The target was a transposase from Cytophagales, possibly a single domain of it.

Target sequence: MFDGASFPKALDEQTFESWLENGRHSRIPFNFLLILWDDIEGEYEPVYVSEREEIHKYDRYTNTPGRQLLVAAYDLYSESRLV

Starting antibody Fv, with heavy (HC) and light (LC) chains each numbered sequentially: VH: EVQLVQSGPELKKPGASVKVSCKASGYTATGYKSNWVRQAPGQGLEWMGWINTFTGEPTYADDFKGRFVFSLDTSVSTAYLQISSLKAEDTAVYYCERRELVDNWGQGTLVTVSS VL: DIQVTQSPSSLSASVGDRVTITCITSTDAGKGLNWYQQKPGKVPKLLISGVTTLEPGVPSRFSGSGSGTDFTLTISSLQPEDVATYYCLQRKKGRLTFGQGTKVEIK

This is the structural model for those sequences.
Amino acid sequence: MFDGASFPKALDEQTFESWLENGRHSRIPFNFLLILWDDIEGEYEPVYVSEREEIHKYDRYTNTPGRQLLVAAYDLYSESRLV
Amino acid sequence: EVQLVQSGPELKKPGASVKVSCKASGYTATGYKSNWVRQAPGQGLEWMGWINTFTGEPTYADDFKGRFVFSLDTSVSTAYLQISSLKAEDTAVYYCERRELVDNWGQGTLVTVSS
Amino acid sequence: DIQVTQSPSSLSASVGDRVTITCITSTDAGKGLNWYQQKPGKVPKLLISGVTTLEPGVPSRFSGSGSGTDFTLTISSLQPEDVATYYCLQRKKGRLTFGQGTKVEIK
């Protein structure tokens, strides 16, 4: 279930839904949508991964200067939040 | 390990066209930006622009609006740079760069334009 | 329009010397300032991101500092393998702007 209010900056539901659709229609069989905060650009960035194990690679960089902050991770199809 | 592998060197005459490819191997993650950077012989690095890997929408630096076209294949694993109406001053190494977990650069593609 | 100016354009130093390269940006870079190393015939290699963060595998003799529009790359003790051209890069509003480069040589 999408909850934009838990994010450091509001992320509108329409943008989130478009990111789900983009991942679902990719030729690459992605399974997860990661939402990163880019504090340099002041914006969210979507990242798609196929394997659950890949999510932890982005979590390791949380709060590191010059790196994106992992804000959330979703199962692309169930929309269950994993992080 | 994800790597960016670019197409081989090109030798062209003025007025011709060239298409450089940049393939991302190892599909475990995809970020949304694929950048192109030029380096003329003995010169510095010059950002040409980027393409949005989700929408296919390109953004060009001011000096690269015109003869330069960015595109993607349908899998978004391969980005392309096409240069039309080649000029001698287009002689350079062309790099692709994608941000994933760390900064990744292709090996570069030398395009030589001479008569 | 963003401009990024490096100084010096080139320098020559002895092994063991402290080397300092300056990058001045026309607009506040915040944390959007990176440093790259490029050895002859090689691809650029990211050394420092976010002004101060060393990339994995980068020797600790490299450090980055600065804020606002003034930034510095420091090599605390120059080694022979550090012969390269160094670039700063400002990332702002989706655009990348490279400095013109600083060529570092050994005397």

All structures and outcomes described here are computed predictions and may not reflect real binding.

The first design carried HC Leu101→Ala in CDR-H3, where leucine lay against the target's helical Lys57, Tyr58 and Tyr61. Binding was predicted to be on par with the starting antibody. Alanine kept only Tyr61 but added a backbone hydrogen bond to it, which may have offset the lost packing. Leucine was retained.

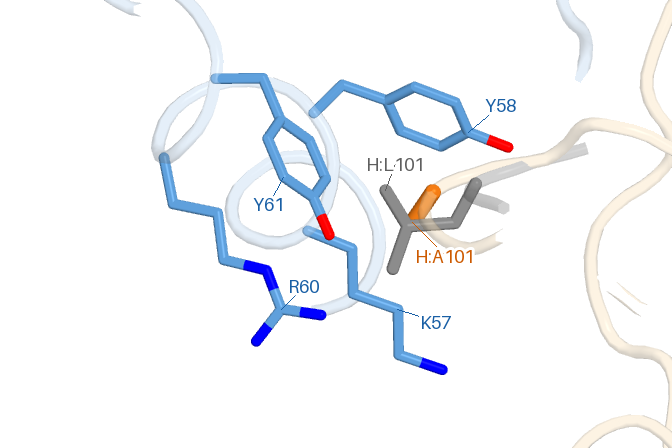
HC Leu101→Ala beside target Lys57, Tyr58 and Tyr61, with the old side chain gray, the new one orange and target residues blue. Each close-up shows one of several predicted models, with close polar atoms joined by dashes; some don't hold up in repeat predictions, and the text doesn't count them.

The next design combined HC Thr30→Val + LC Ser49→Leu. The CDR-H1 threonine made a backbone hydrogen bond with target Tyr48, in a strand, and the framework serine grazed target Arg67. In the model, this variant engaged the target far more strongly and became the best design so far. Valine preserved the hydrogen bond and added contact with target Phe30, while leucine settled against the target's loop at Gly66 and Arg67. Both probably buried more nonpolar surface, though their shares could not be separated.

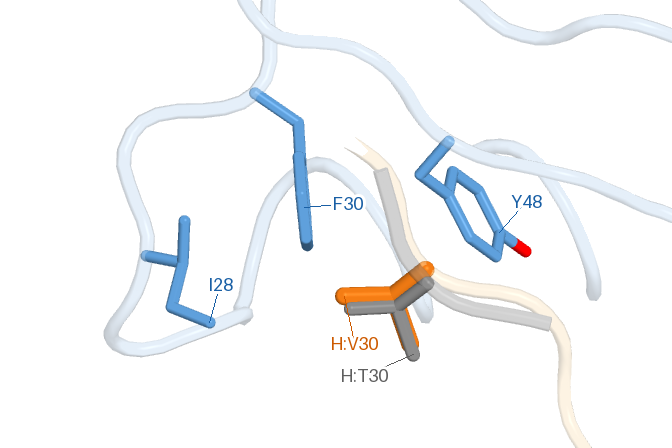
HC Thr30→Val with target Ile28, Phe30 and Tyr48.

HC Gly31→Pro + LC Gly94→Thr replaced a CDR-H1 glycine that skimmed target Pro46 and Val47 and a CDR-L3 glycine whose backbone hydrogen-bonded to target Glu41. The binder bearing them was expected to stick far worse than the best design so far. The model could not place it reliably. Glycine permits backbone angles that proline and β-branched threonine resist, so either loop may have been distorted.

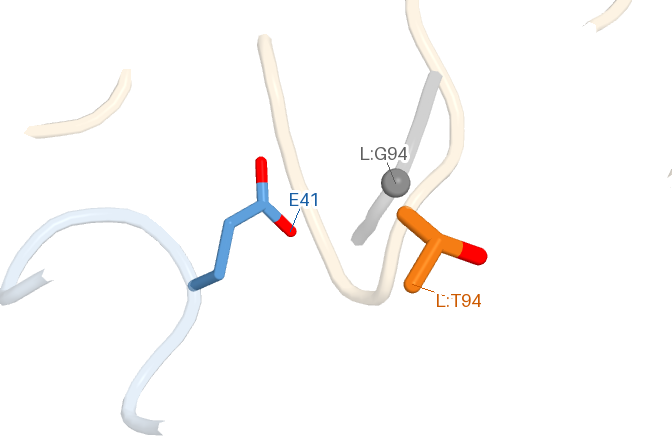
LC Gly94→Thr near target Glu41.

LC Lys31→Gly + LC Arg91→Thr altered two basic residues. The CDR-L1 lysine only brushed target Ile40, whereas the CDR-L3 arginine rested on it and formed salt bridges with target Asp38 and Glu41. Set against the best design so far, the variant was predicted to bind far more weakly. Again, no dependable binding geometry emerged. Loss of the arginine was the likelier cause, since a short, neutral threonine cannot pair with those acidic groups in the same way.

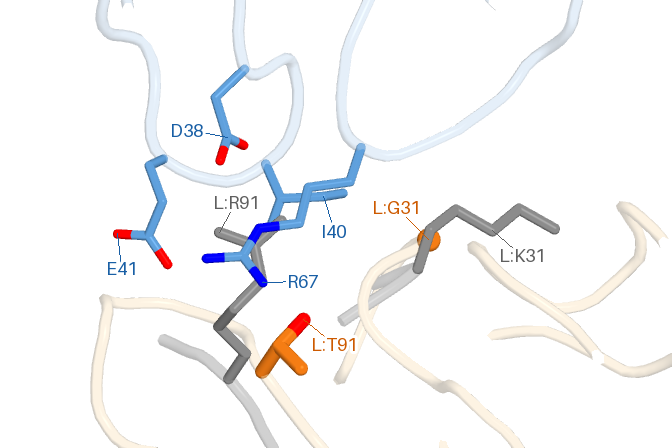
LC Arg91→Thr and LC Lys31→Gly with target Asp38, Ile40, Glu41 and Arg67.

In LC Gly50→Ser + LC Gly94→Leu, the first glycine sat in CDR-L2, just within reach of target Pro65 and Gly66, and the second was the backbone partner of target Glu41. Predicted binding was much looser than for the best design so far. Yet serine made the same faint contacts, and leucine kept the hydrogen bond while adding contact with Glu41. The contacts did not explain the loss, although backbone strain was possible.

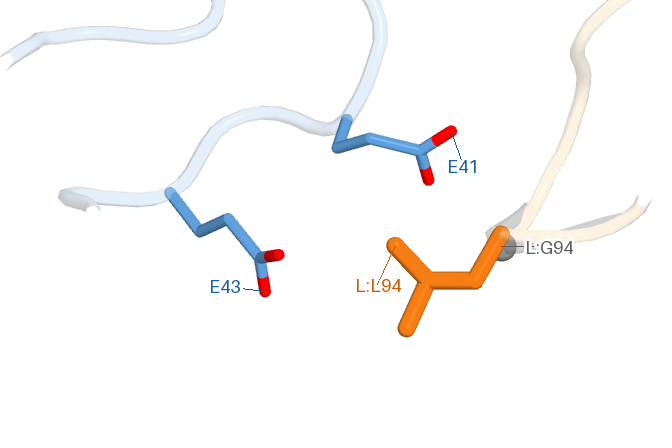
LC Gly94→Leu beside target Glu41 and Glu43.

LC Leu49→Ser + LC Arg95→Gln removed the leucine covering target Gly66 and Arg67, along with a CDR-L3 arginine that had no lasting target contact. This variant was modelled as engaging the target less strongly than the best design so far. Serine only grazed target Pro65 and Arg67, and glutamine made no stable contact, although HC Leu101 gained a backbone hydrogen bond to target Tyr61. The result suggested that leucine's packing mattered, though the second mutation might also have contributed.

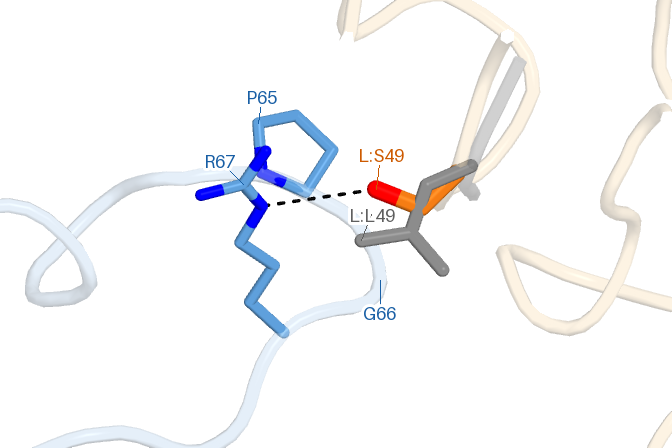
LC Leu49→Ser with target Pro65, Gly66 and Arg67.

HC Tyr32→Glu + HC Ser34→Met changed CDR-H1, where tyrosine hydrogen-bonded to target Glu43 and lay against Glu45, and serine had no regular partner on the target. The binder bearing this pair was predicted to stick better and became the best design so far. Glutamate rested on target Pro46, while methionine made no lasting contact. Nearby, HC Thr28 met target Glu54, and HC Lys33 formed a salt bridge with target Glu45. The gain may therefore have come from a resettling of the loop.

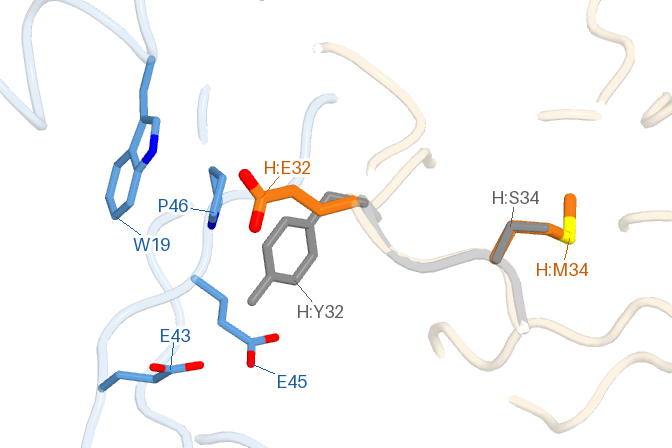
HC Tyr32→Glu and HC Ser34→Met with target Trp19, Glu43, Glu45 and Pro46.

HC Ala29→Leu + HC Lys33→Leu replaced an alanine tucked against target Tyr58 and the lysine paired with target Glu45. Compared with the best design so far, computed binding was far weaker. The antibody bound in a different orientation, with HC Leu29 grazing target His56 and HC Leu33 against target Ser80. Leucine may have been too large for the space beside Tyr58, although the lysine's charge was lost at the same time.

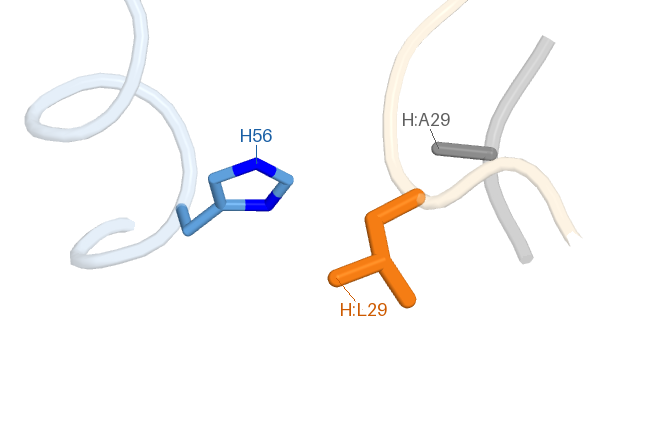
HC Ala29→Leu near target His56, with the old binder superimposed on the new pose.

HC Thr53→Ile changed a CDR-H2 residue that had no persistent contact with the target. Binding was predicted to be tighter, making this the best design so far. Isoleucine made no such contact either, and the salt bridge from HC Lys33 to target Glu45 disappeared, so that bridge seemed dispensable. The contacts offered no reason for the gain. Isoleucine may have supported the loop carrying HC Phe54, which lay against the target.

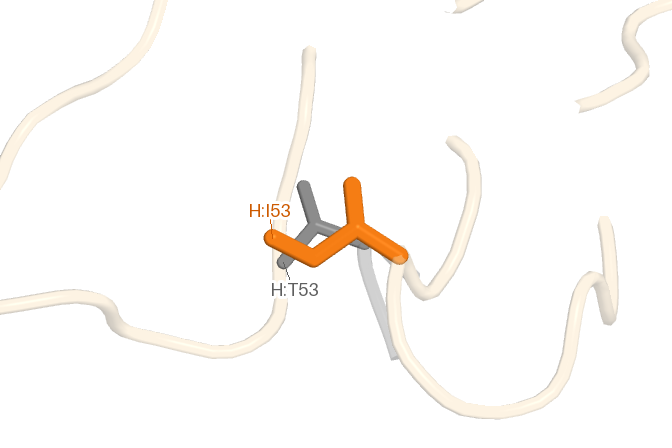
HC Thr53→Ile, with no target residue close enough to be drawn.

The next design was HC Leu101→Asn + LC Gly50→His. The leucine lay across target Lys57, Tyr58 and Tyr61, its backbone hydrogen-bonded to Arg67, while the glycine skimmed target Pro65 and Gly66. In the prediction, the variant engaged the target far less strongly than the best design so far. Asparagine retained only Tyr58. Histidine reached target Ile40 and Gly66, hydrogen-bonding to the latter's backbone, but LC Leu49 lost its hold on Gly66. Since alanine had been tolerated at HC position 101, asparagine's polarity or crowding by histidine seemed likelier causes than lost leucine packing alone.

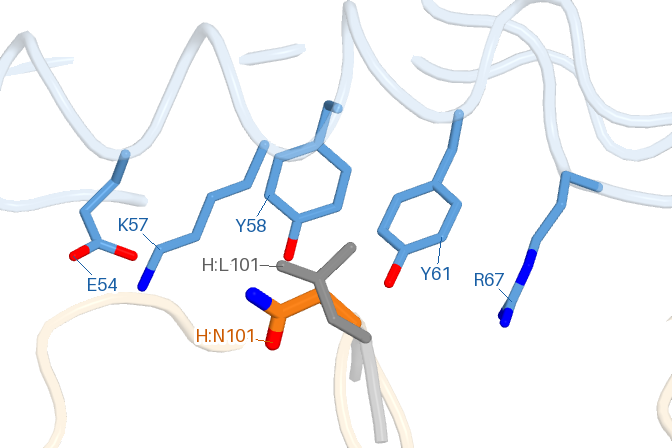
HC Leu101→Asn with target Glu54, Lys57, Tyr58, Tyr61 and Arg67.

HC Arg99→Trp + LC Gly50→Gln replaced a CDR-H3 arginine lying near the like charge of target Arg67, and the glycine beside target Pro65 and Gly66. The resulting binder was expected to stick worse than the best design so far. Tryptophan only brushed Pro65 and Arg67, while glutamine met target Ile40. LC Glu55 lost its salt bridge to Arg67, LC Thr53 its hydrogen bond to the Pro65 backbone, and HC Tyr27 its contact with target Ile28. The added bulk probably disturbed the fit, outweighing any relief of repulsion.

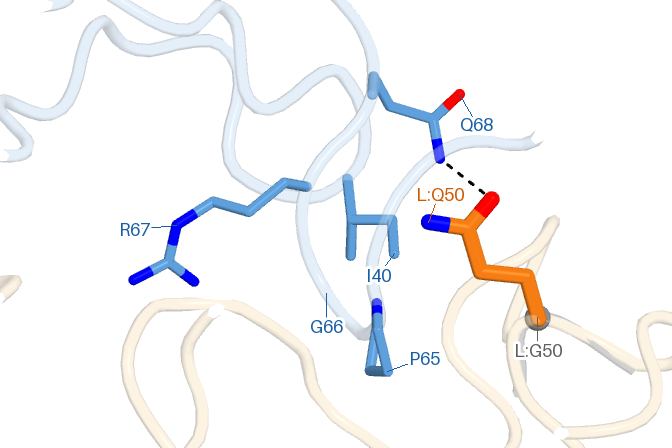
LC Gly50→Gln with target Ile40, Pro65, Gly66, Arg67 and Gln68.

HC Ala29→Ile + LC Lys31→Met changed the alanine against target Tyr58 and a lysine at the fringe of target Ile40 and Pro65. Relative to the best design so far, the variant was predicted to bind far more weakly. Methionine lay on Pro65, and HC Arg99 was no longer near target Arg67. Isoleucine left Tyr58 and took up the contacts with target Phe30 and the Tyr48 backbone characteristic of HC Val30. This suggested that CDR-H1 had slipped by a residue, again consistent with limited room at HC position 29.

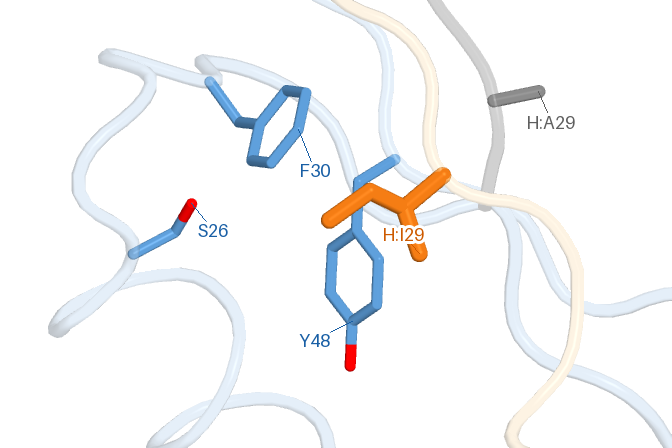
HC Ala29→Ile with target Ser26, Phe30 and Tyr48, the old binder superimposed on the new pose.

LC Gly32→Lys + LC Leu49→Ile altered a CDR-L1 glycine that scarcely reached target Ile40 and the leucine over target Gly66 and Arg67. Modelled binding was much looser than for the best design so far. Lysine contacted Ile40 and formed a salt bridge with target Glu41, and HC Lys33 regained target Glu45, but isoleucine kept only Arg67. Crowding by lysine or the poorer fit of a β-branched side chain may have outweighed the new charge pairs.

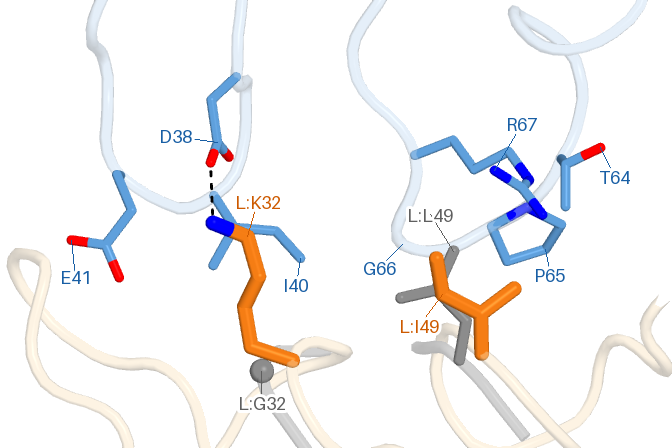
LC Leu49→Ile and LC Gly32→Lys with target Asp38, Ile40, Glu41, Gly66 and Arg67.

In HC Thr28→Asn + LC Gly32→Ile, the CDR-H1 threonine had rested on target Glu54 and shared a backbone hydrogen bond with target Ser50, while the glycine bordered target Ile40. The variant was computed to engage the target far less strongly than the best design so far. Asparagine kept Glu54 but lost the hydrogen bond, isoleucine pressed against Ile40, and the HC Lys33 bridge to target Glu45 returned. Either weaker backbone pairing or bulk beside Ile40 could have been responsible.

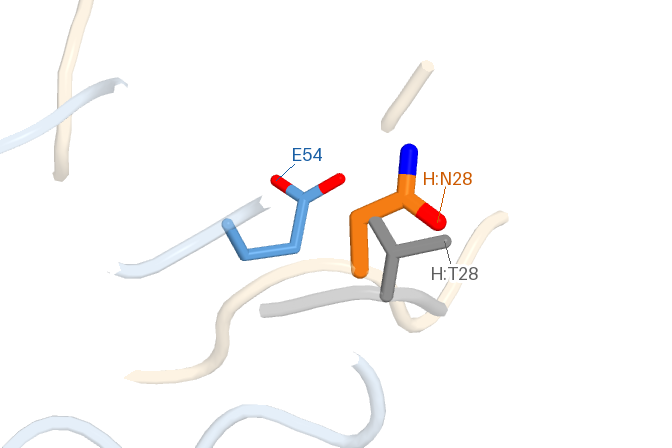
HC Thr28→Asn beside target Glu54.

LC Lys92→Asn changed a CDR-L3 residue in marginal contact with target Glu41. This binder was predicted to stick about as well as the best design so far, which stayed unchanged. Asparagine was equally peripheral, suggesting that the lysine's charge contributed little. HC Lys33 paired with target Glu45, and HC Arg99 was no longer close to target Arg67, without any net benefit.

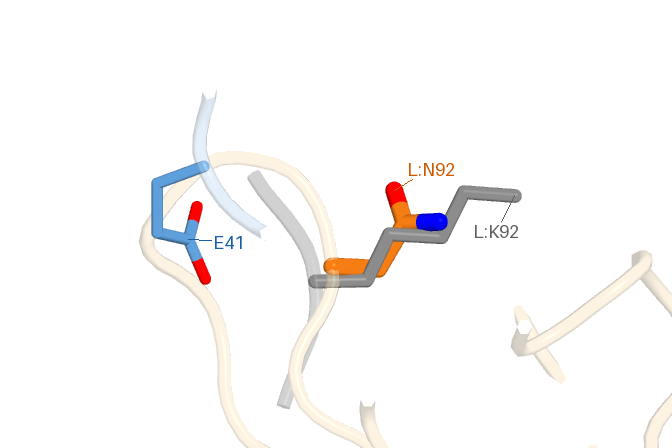
LC Lys92→Asn near target Glu41.

HC Arg99→Leu + LC Gly32→Leu replaced the arginine near target Arg67 and the glycine bordering target Ile40. Against the best design so far, predicted binding was far weaker. HC Leu99 found no stable partner, and LC Leu32 lay against Ile40. Although HC Lys33 regained target Glu45, LC Lys93 lost its backbone hydrogen bond to target Glu41, and HC Tyr27 left target Ile28. Bulk beside Ile40 may have displaced the neighboring CDR-L3.

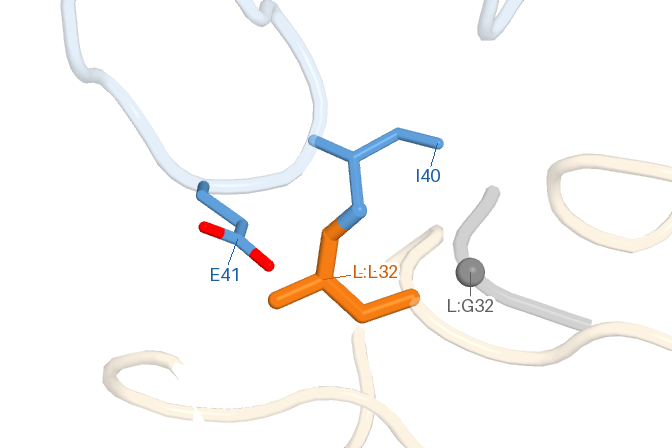
LC Gly32→Leu with target Ile40 and Glu41.

LC Gly32→Ala added only a methyl group to the glycine at the edge of target Ile40. Binding was predicted to be looser than for the best design so far. Alanine made closer contact with Ile40, as the larger replacements had. This single mutation showed that even a small side chain was disfavored here, probably because the site required glycine's compactness or backbone freedom.

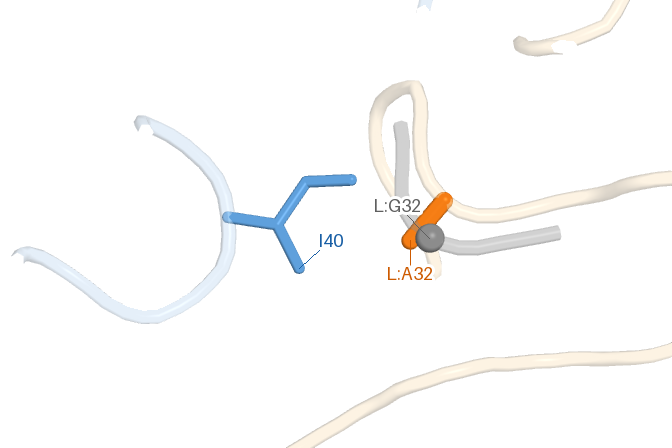
LC Gly32→Ala beside target Ile40.

The best design overall carried HC Thr30→Val + HC Tyr32→Glu + HC Ser34→Met + HC Thr53→Ile + LC Ser49→Leu. It was predicted to bind far more strongly than the starting antibody, with a confidently modelled interface.

Final sequence: VH: EVQLVQSGPELKKPGASVKVSCKASGYTAVGEKMNWVRQAPGQGLEWMGWINIFTGEPTYADDFKGRFVFSLDTSVSTAYLQISSLKAEDTAVYYCERRELVDNWGQGTLVTVSS VL: DIQVTQSPSSLSASVGDRVTITCITSTDAGKGLNWYQQKPGKVPKLLILGVTTLEPGVPSRFSGSGSGTDFTLTISSLQPEDVATYYCLQRKKGRLTFGQGTKVEIK

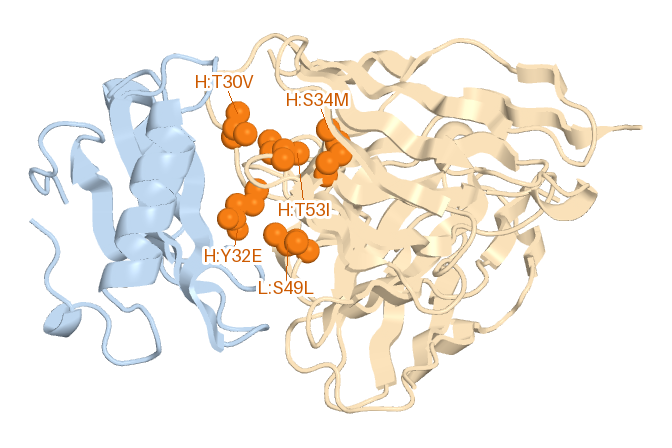
The whole final complex, with the target pale blue, the binder pale orange and side chains that differ from the start shown as orange spheres.

The predictions favored a binder whose CDR-H1 paired its backbone with target Tyr48 and Ser50, through HC Val30 and Thr28. Around this pairing lay nonpolar contacts: HC Val30 and Phe54 on target Phe30, HC Tyr27 on target Ile28, and a small HC Ala29 against target Tyr58. The helical patch around target Tyr61 accepted leucine or alanine at HC position 101. Away from the contact surface, isoleucine was preferred to threonine at HC position 53.

On the light-chain side, the predictions favored leucine at position 49 over target Gly66 and Arg67, with LC Glu55 countering that arginine and LC Thr53 bonding to the target's Pro65 backbone. The acidic target residues Asp38 and Glu41 were served by LC Arg91, with the backbone of LC Lys93 and Gly94 also holding Glu41.

The clearest change to avoid was a side chain at LC position 32. Designs that enlarged HC Ala29, LC Gly50 or LC Gly94, or replaced HC Arg99, also lost predicted affinity, though always alongside another mutation. Extra contacts and salt bridges were no guarantee of improvement, and the predictions favored modest nonpolar additions that left the existing backbone fit intact.